Sequential Design of a Minibinder against a DUF6916 Family Protein

A loop methionine is the most distinctive residue of the site studied here: one nonpolar side chain, met from several directions by the binder. The target is a DUF6916 family protein from Sphingorhabdus sp., and the binder is a 67-residue minibinder. The structures and the binding outcomes below are all computed; none is measured.

Target sequence: MSDSEIPFRPMLLEEFTPLLGRVFSADCEPKAAEISLVEAYPLRENAYANRPPFMLIFHSSPEVFLVEGVYVLRCANWGPDRIAIAPIMAPANGMPGQYYQAVFS

Starting binder sequence: QRPLFDEFELKVLKEFIKPMKAVSKVVLEKLGLEPWSEEGIAIYAKIYRVFMKLFKEYIEEERKKRQ

Computed backbone of the complex, before any changes:
């Protein structure tokens, strides 16, 4: 089944907080990439938001480089679902490797 | 679906990412922006896209040589 056959759906922060610290699989060629969910937190609401906005931060080991894009992610019984991610800068005293954001607004 | 890079491409990507991260750190520090702030993320994304464009152009040229 191709990635284009997975429907987009609205998501809530509550889906991800139980998955903090867990490893997600991102469908990639030639093989799936592993990224860990390291932060999940709400963002400032505005009066016109259709849903509460939130941020997810993922981390990958140095050997894994995900470019900006939409990926099919899986974690235990969560997913497969489409999530747009983009690289972000590592924080001070961060772990080696790459950091990514997924923002929902 | 986004592919992972082969061994050559990954080696090259690492060499493009090093200066990109160094430039990004200096820029955000001079602007007083936190890495995960809305403004910090936006500026990092702009820098990242420039470096990725250069990386892709280099890889495309190398692929032509290997043909």
């Amino acid at each position: 089944m191709s990635d284009s056959e997975i429907p987009f759906r609205p998501m809530l922060l509550e889906e991800f907080t139980p998955l903090l610290g867990r490893v997600f699989s991102a469908d990639c060629e030639p093989k799936a990439a592993e990224i860990s969910l390291v932060e999940a937190y709400p963002l400032r609401e505005n009066a016109y938001a259709n849903r509460p906005p939130f941020m997810l931060i993922f981390h990958s080991s140095p050997e894994v480089f995900l470019v900006e894009g939409v990926y099919v992610l899986r974690c235990a019984n969560w997913g497969p679902d489409r999530i747009a991610i983009a690289p972000i800068m590592a924080p001070a005293n961060g772990m080696p490797g790459q950091y990514y954001q997924a923002v929902f607004s | 679906q986004r592919p992972l890079f082969d061994e050559f491409e990954l080696k090259v990507l690492k060499e493009f990412i090093k200066p990109m991260k160094a430039v990004s750190k200096v820029v955000l520090e001079k602007l007083g922006l936190e890495p995960w702030s809305e403004e910090g993320i936006a500026i990092y994304a702009k820098i990242y896209r420039v470096f990725m464009k250069l990386f892709k152009e280099y890889i495309e040229e190398e692929r032509k040589k290997r043909q």

The methionine is target Met89. In the starting design it packs against binder Lys25 and Leu28 on helix 1, Pro35 in the connecting loop and Tyr44 on helix 2, while binder Trp36 hydrogen-bonds to its backbone. Farther along the site, binder Leu13 and Ile17 cover target Phe65, and the binder's N-terminal loop lies near target Glu29. Each design below changes the parent, meaning the best design so far.

1. The first design carries p.Tyr44Phe on helix 2. Tyr44 packs on target Pro87, Ile88 and Met89. Under the p.Tyr44Phe variant, interaction with the target is predicted to be favoured, and the change is carried forward. Phe44 keeps all three contacts, while a few contacts elsewhere fade. The likely reason is that a purely nonpolar ring suits these mostly nonpolar neighbours better than one bearing a hydroxyl.

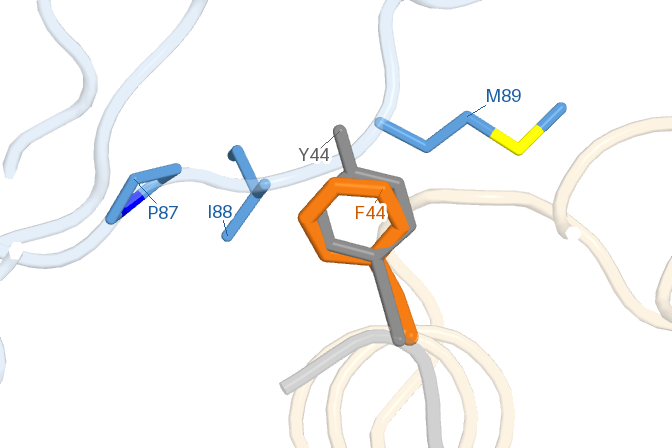
Close-up of p.Tyr44Phe, with the old side chain in gray, the new one in orange and target Pro87, Ile88 and Met89 in blue. The close-ups each come from a single predicted structure, whose polar contacts are dashed; only those that persist from model to model count as bonds in the text.

2. The second design combines p.Ile17Met on helix 1 with p.Phe44Asn on helix 2. Ile17 packs on target Phe65; Phe44 covers target Pro87, Ile88 and Met89. Summary for the pair: a large predicted setback, so the parent stays. Neither new side chain settles into a reliable position. Polar Asn44 probably suits the nonpolar patch poorly, but the pair does not show which change does the damage.

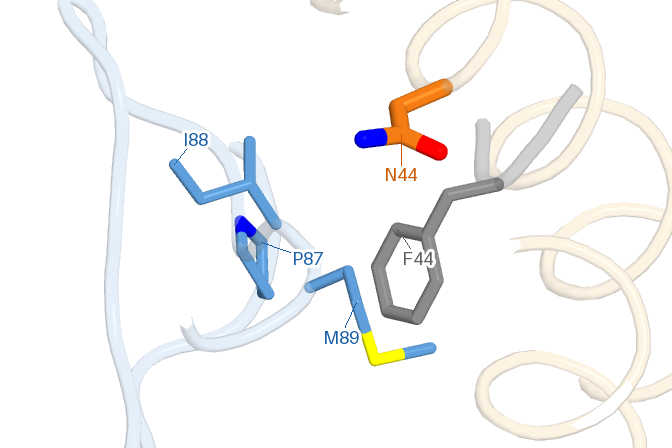
Close-up of p.Phe44Asn beside target Pro87, Ile88 and Met89.

3. The third design carries p.Ile41Glu on helix 2, where Ile41 packs on target Ile88. In the event of p.Ile41Glu, affinity for the target is predicted to decrease greatly, and the parent is kept. Glu41 finds no dependable placement. A charged side chain is probably a poor replacement for one that packs against isoleucine.

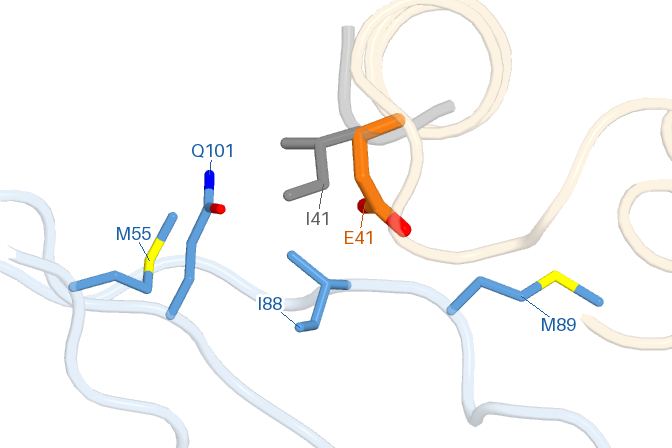
Close-up of p.Ile41Glu with target Met55, Ile88, Met89 and Gln101.

4. The fourth design tests the same position with p.Ile41Val, again replacing the side chain that packs on target Ile88. Computed for p.Ile41Val: weaker binding to the target, by a plain margin, and the parent remains. Val41 makes only faint contact with target Ile88 and Gln101. It is nonpolar but smaller, so it probably fills the space less well.

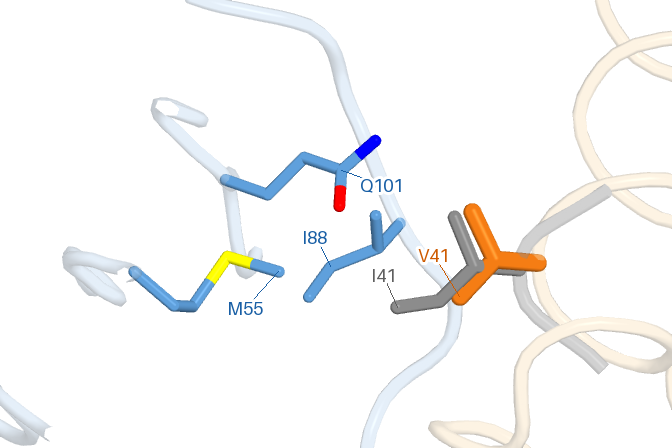
Close-up of p.Ile41Val with target Met55, Ile88 and Gln101.

5. The fifth design joins p.Pro3Gln in the N-terminal loop to p.Leu28Phe on helix 1. Pro3 packs on target Glu29, and Leu28 on target Met89. With both changes engineered in, the target is predicted to find the binder a much tighter partner, and both become part of the parent. The Gln3 side chain hydrogen-bonds to the backbone of target Phe65, and Phe28 still packs on Met89. Binder Ser24 also reaches Met89, and Ile41 reaches Gln101, though Lys25 leaves Met89. The new polar contact may help, but the gain cannot be divided between the changes.

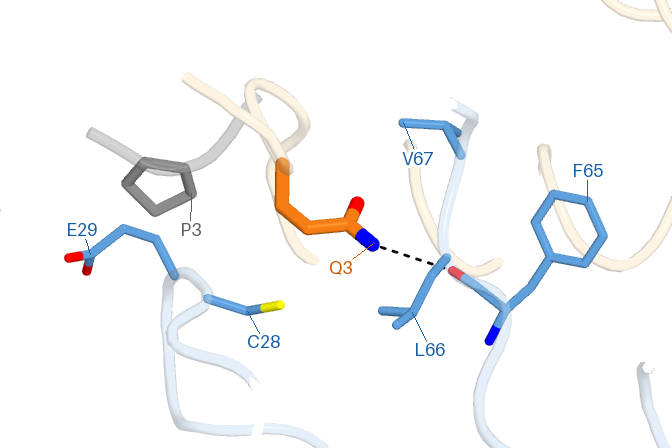
Close-up of p.Pro3Gln, the old binder laid onto the new pose, with target Cys28, Glu29, Phe65, Leu66 and Val67.

6. The sixth design pairs p.Gln3Leu with p.Tyr48Ala on helix 2. Gln3 hydrogen-bonds to the backbone of target Phe65. Tyr48 packs on target Phe65, Glu68 and Pro87 and hydrogen-bonds to the backbone of Glu68. This variant is predicted to be a far weaker binder than the parent, which stands. Leu3 packs on target Val67 but cannot replace the side-chain hydrogen bond, and Ala48 has no steady contact. Both losses plausibly matter; their shares are unknown.

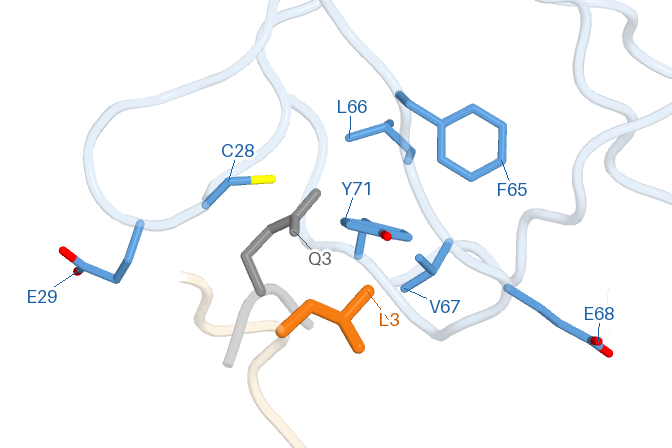
Close-up of p.Gln3Leu with target Cys28, Glu29, Phe65, Leu66, Val67, Glu68 and Tyr71.

7. The seventh design makes three changes: p.Phe28Asp on helix 1, and p.Ile41Gln and p.Phe44Ser on helix 2. Phe28 packs on target Met89, Ile41 on Ile88 and Gln101, and Phe44 on Pro87, Ile88 and Met89. Under this triple variant, interaction with the target is predicted to be strongly disfavoured, and the parent is retained. None of the new side chains is placed with any certainty. Three nonpolar groups give way to polar or charged ones, a likely cause as a set, though not one that can be assigned to a single position.

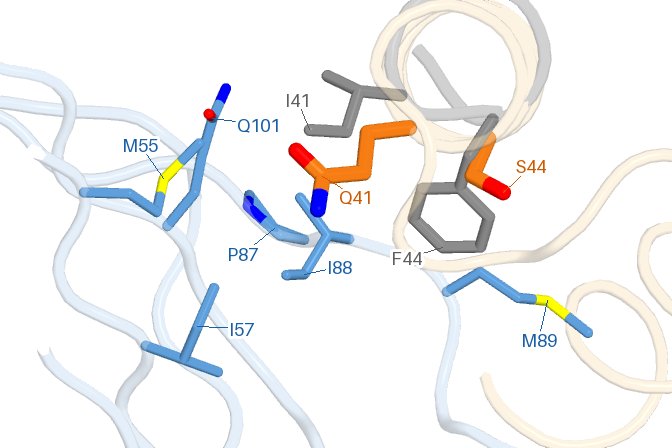
Close-up of p.Phe44Ser and p.Ile41Gln, the variant laid onto the earlier design's pose, with target Met55, Ile57, Pro87, Ile88, Met89 and Gln101.

8. The eighth design carries p.Phe44Asn alone. Phe44 packs on target Pro87, Ile88 and Met89. Summary for p.Phe44Asn: a large predicted setback, with no change to the parent. Asn44 has no trustworthy position. Its small, polar side chain is probably unsuited to this patch, and here no second change shares the blame.

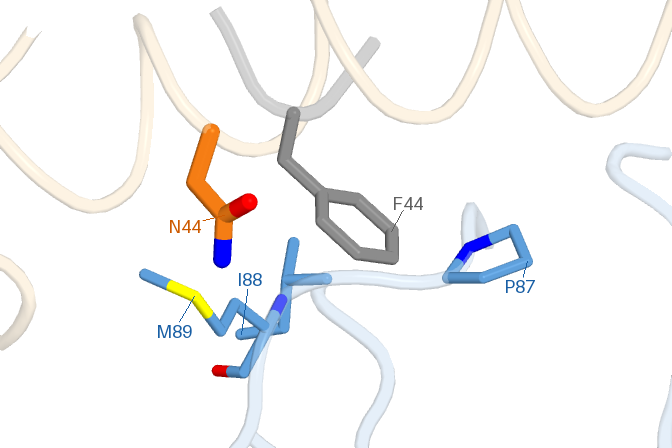
Close-up of p.Phe44Asn, tested alone, beside target Pro87, Ile88 and Met89.

9. The ninth design combines p.Leu4Asn in the N-terminal loop with p.Leu10Gln and p.Lys14Leu on helix 1. None of the three old side chains has a steady target contact. In the event of this triple change, affinity for the target is predicted to increase, and all three changes enter the parent. Asn4 packs on target Glu29, Leu14 packs on Glu63, and Gln10 lies only loosely near Glu29 and Pro30. Binder Gln3 also gains Tyr71, and Ile17 gains Gln98. The added contacts may explain the gain jointly; no one change earns the credit.

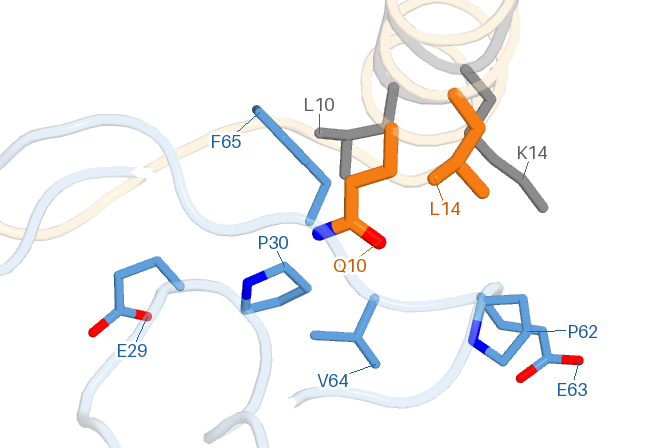
Close-up of p.Lys14Leu and p.Leu10Gln with target Glu29, Pro30, Pro62, Glu63, Val64 and Phe65.

10. The tenth design joins p.Gln1Leu in the N-terminal loop to p.Phe44Tyr and p.Tyr48His on helix 2. Gln1 lies loosely against target Val70. Phe44 covers target Pro87, Ile88 and Met89, and Tyr48 packs on Phe65, Glu68 and Pro87 with a hydrogen bond to the Glu68 backbone. Computed for this combination: weaker binding to the target, and the parent holds. Tyr44 keeps its three contacts, but His48 loses Glu68 altogether, and Leu1 has no steady contact. The missing hydrogen bond is a plausible cause, not an isolated one.

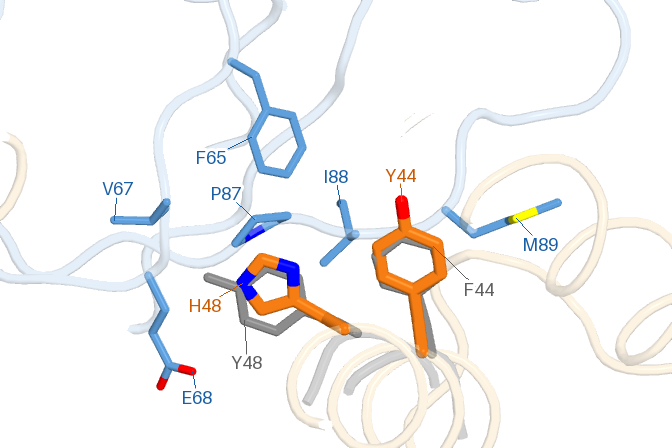
Close-up of p.Tyr48His and p.Phe44Tyr with target Phe65, Val67, Glu68, Pro87, Ile88 and Met89.

11. The eleventh design pairs p.Phe5Tyr in the N-terminal loop with p.Leu14Val on helix 1. Phe5 touches target Glu29, Pro30 and Val67 lightly, and Leu14 packs on Glu63. With both changes engineered in, the target is predicted to find the binder an essentially unchanged partner, and the parent is kept. Tyr5 and Val14 retain the old contacts. Both swaps are modest in size and character, which probably explains the small effect.

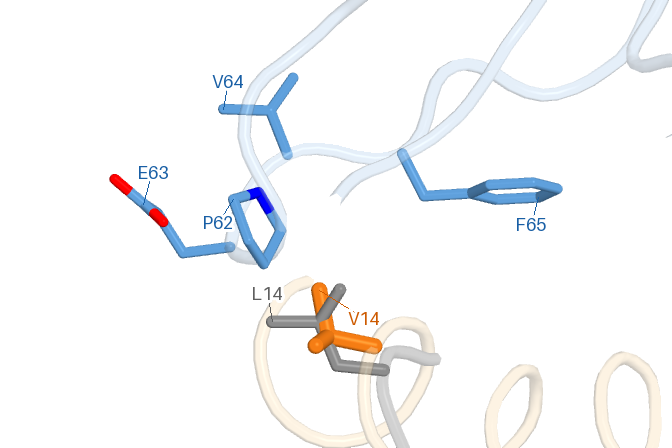
Close-up of p.Leu14Val with target Pro62, Glu63, Val64 and Phe65.

12. The twelfth design combines p.Leu14Lys and p.Lys21Arg on helix 1 with p.Pro35Arg in the connecting loop. Leu14 packs on target Glu63. Lys21 hydrogen-bonds to Gln98 and to the backbone of Gly97, and Pro35 packs on Met89, Ala90 and Pro91. This variant is predicted to be a far weaker binder than the parent, which is unchanged. Lys14 still packs on Glu63, and Arg35 gains a hydrogen bond to the Ala90 backbone, but Arg21 loses the bond to Gly97. That loss may contribute; the contacts do not fully explain so large a drop.

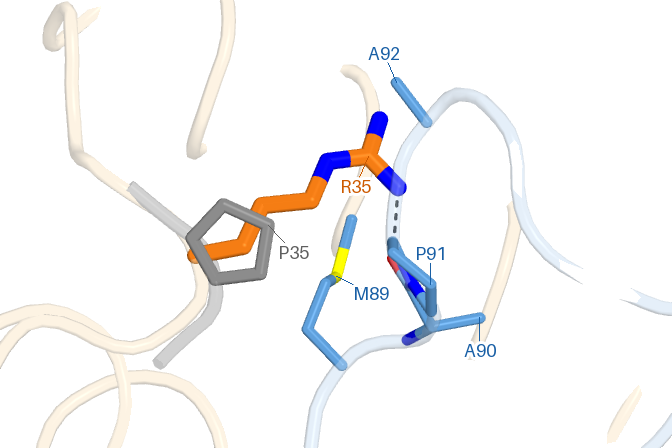
Close-up of p.Pro35Arg with target Met89, Ala90, Pro91 and Ala92.

13. The thirteenth design carries p.Asn4Tyr in the N-terminal loop, where Asn4 packs on target Glu29. Under the p.Asn4Tyr variant, interaction with the target is predicted to be unaffected, and the parent stays. Tyr4 keeps Glu29 and adds Pro30. The larger ring finds one more neighbour, yet apparently to no net benefit.

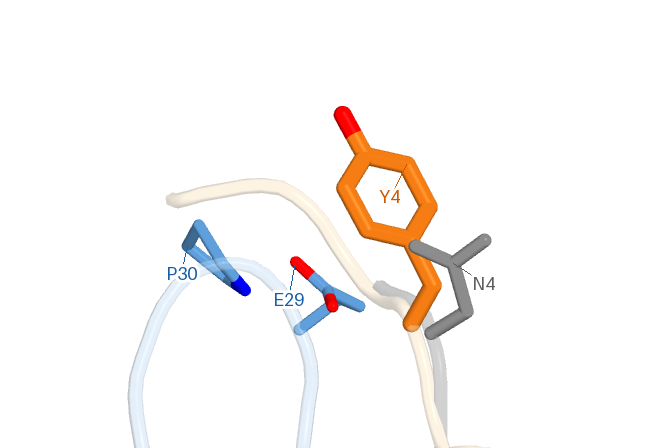
Close-up of p.Asn4Tyr with target Glu29 and Pro30.

14. The fourteenth design joins p.Arg2Lys in the N-terminal loop to p.Leu13Tyr on helix 1. Arg2 forms salt bridges with target Asp3 and Glu29 and packs on Asp3, Asp27 and Cys28; Leu13 packs on Phe65 and Val67. Summary for the pair: a large predicted setback, and the parent survives. Lys2 keeps the Glu29 salt bridge but loses Asp3, while Tyr13 holds its old contacts. The lost charge pairing may matter, but the added hydroxyl at position 13 cannot be ruled out.

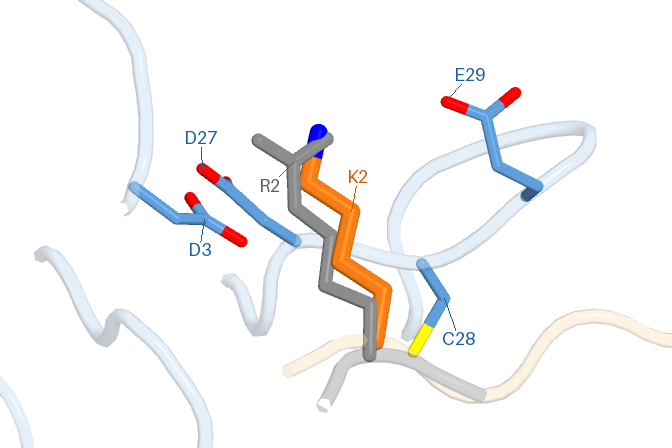
Close-up of p.Arg2Lys with target Asp3, Asp27, Cys28 and Glu29.

15. The fifteenth design pairs p.Arg2Asn with p.Phe44Val. Arg2 bridges target Asp3 and Glu29, and Phe44 packs on Pro87, Ile88 and Met89. In the event of both changes, affinity for the target is predicted to decrease greatly, and the parent is kept. Neither new side chain is reliably placed. Asn2 lacks the charge for a salt bridge and Val44 lacks an aromatic ring; either loss, or both, could be responsible.

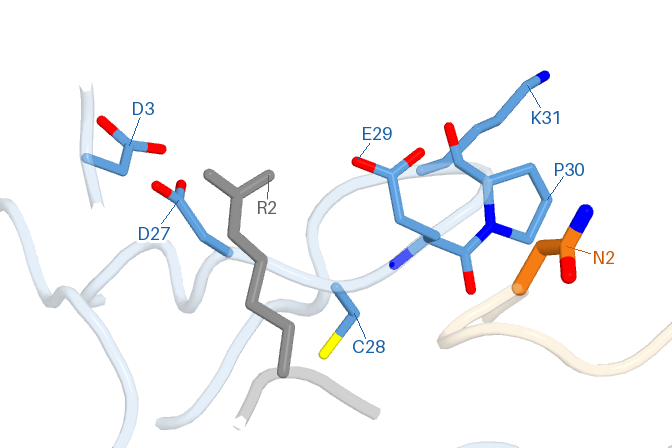
Close-up of p.Arg2Asn, the variant laid onto the earlier design's pose, with target Asp3, Asp27, Cys28, Glu29, Pro30 and Lys31.

16. The sixteenth design carries p.Leu14Met on helix 1, where Leu14 packs on target Glu63. Computed for p.Leu14Met: essentially unaltered binding to the target, so the parent is not replaced. Met14 packs on target Phe65 instead, and binder Ile17 loses Gln98. One nonpolar side chain replaces another, and the shifted contacts probably balance out.

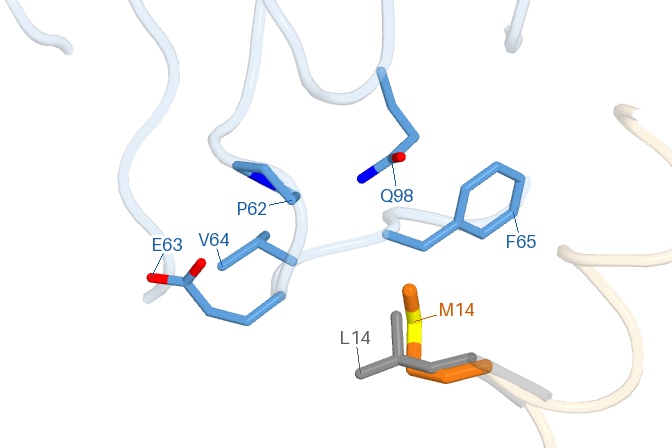
Close-up of p.Leu14Met with target Pro62, Glu63, Val64, Phe65 and Gln98.

The best design overall is therefore the ninth, predicted to bind far better than the starting design. It carries p.Pro3Gln, p.Leu4Asn, p.Leu10Gln, p.Lys14Leu, p.Leu28Phe and p.Tyr44Phe.

Final binder sequence: QRQNFDEFEQKVLLEFIKPMKAVSKVVFEKLGLEPWSEEGIAIFAKIYRVFMKLFKEYIEEERKKRQ

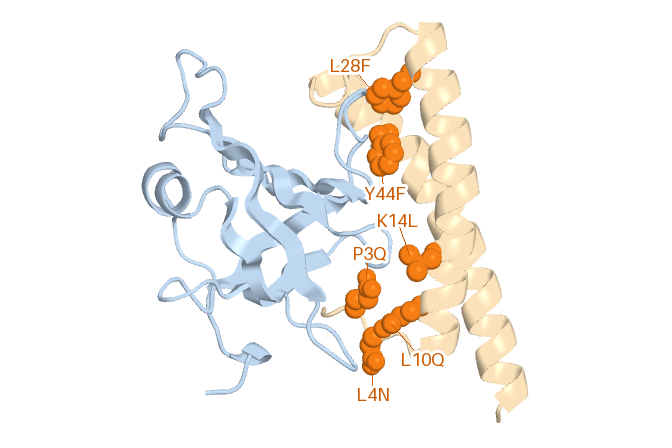
The whole final complex, with the target in pale blue, the binder in pale orange and the side chains that differ from the start as orange spheres.

What this target wants from a binder, as far as the predictions go, is first a nonpolar surface against Pro87, Ile88 and Met89. Binder position 44 favors phenylalanine: tyrosine is predicted weaker when it alone differs, and asparagine much weaker. Position 41 favors isoleucine; valine appears too small and glutamate far worse. Phe28 and Pro35 also pack on Met89, but their replacements are tested only in combinations. Trp36, never varied, spans several target residues here and hydrogen-bonds to the Met89 backbone.

Around this patch, the predictions favor specific polar contacts. Gln3 reaches the backbone of target Phe65, Tyr48 that of Glu68, and Lys21 that of Gly97, while Arg2 pairs with acidic Asp3 and Glu29. Designs that disturb these positions are predicted to be weaker, but always with other changes present, so the value of each contact remains an inference.

Positions 4 and 14 look tolerant: asparagine and tyrosine perform alike at the first, leucine and methionine at the second. The clearest thing to avoid is a polar or charged side chain at positions 41 and 44; trimming isoleucine at 41 also carries a predicted cost.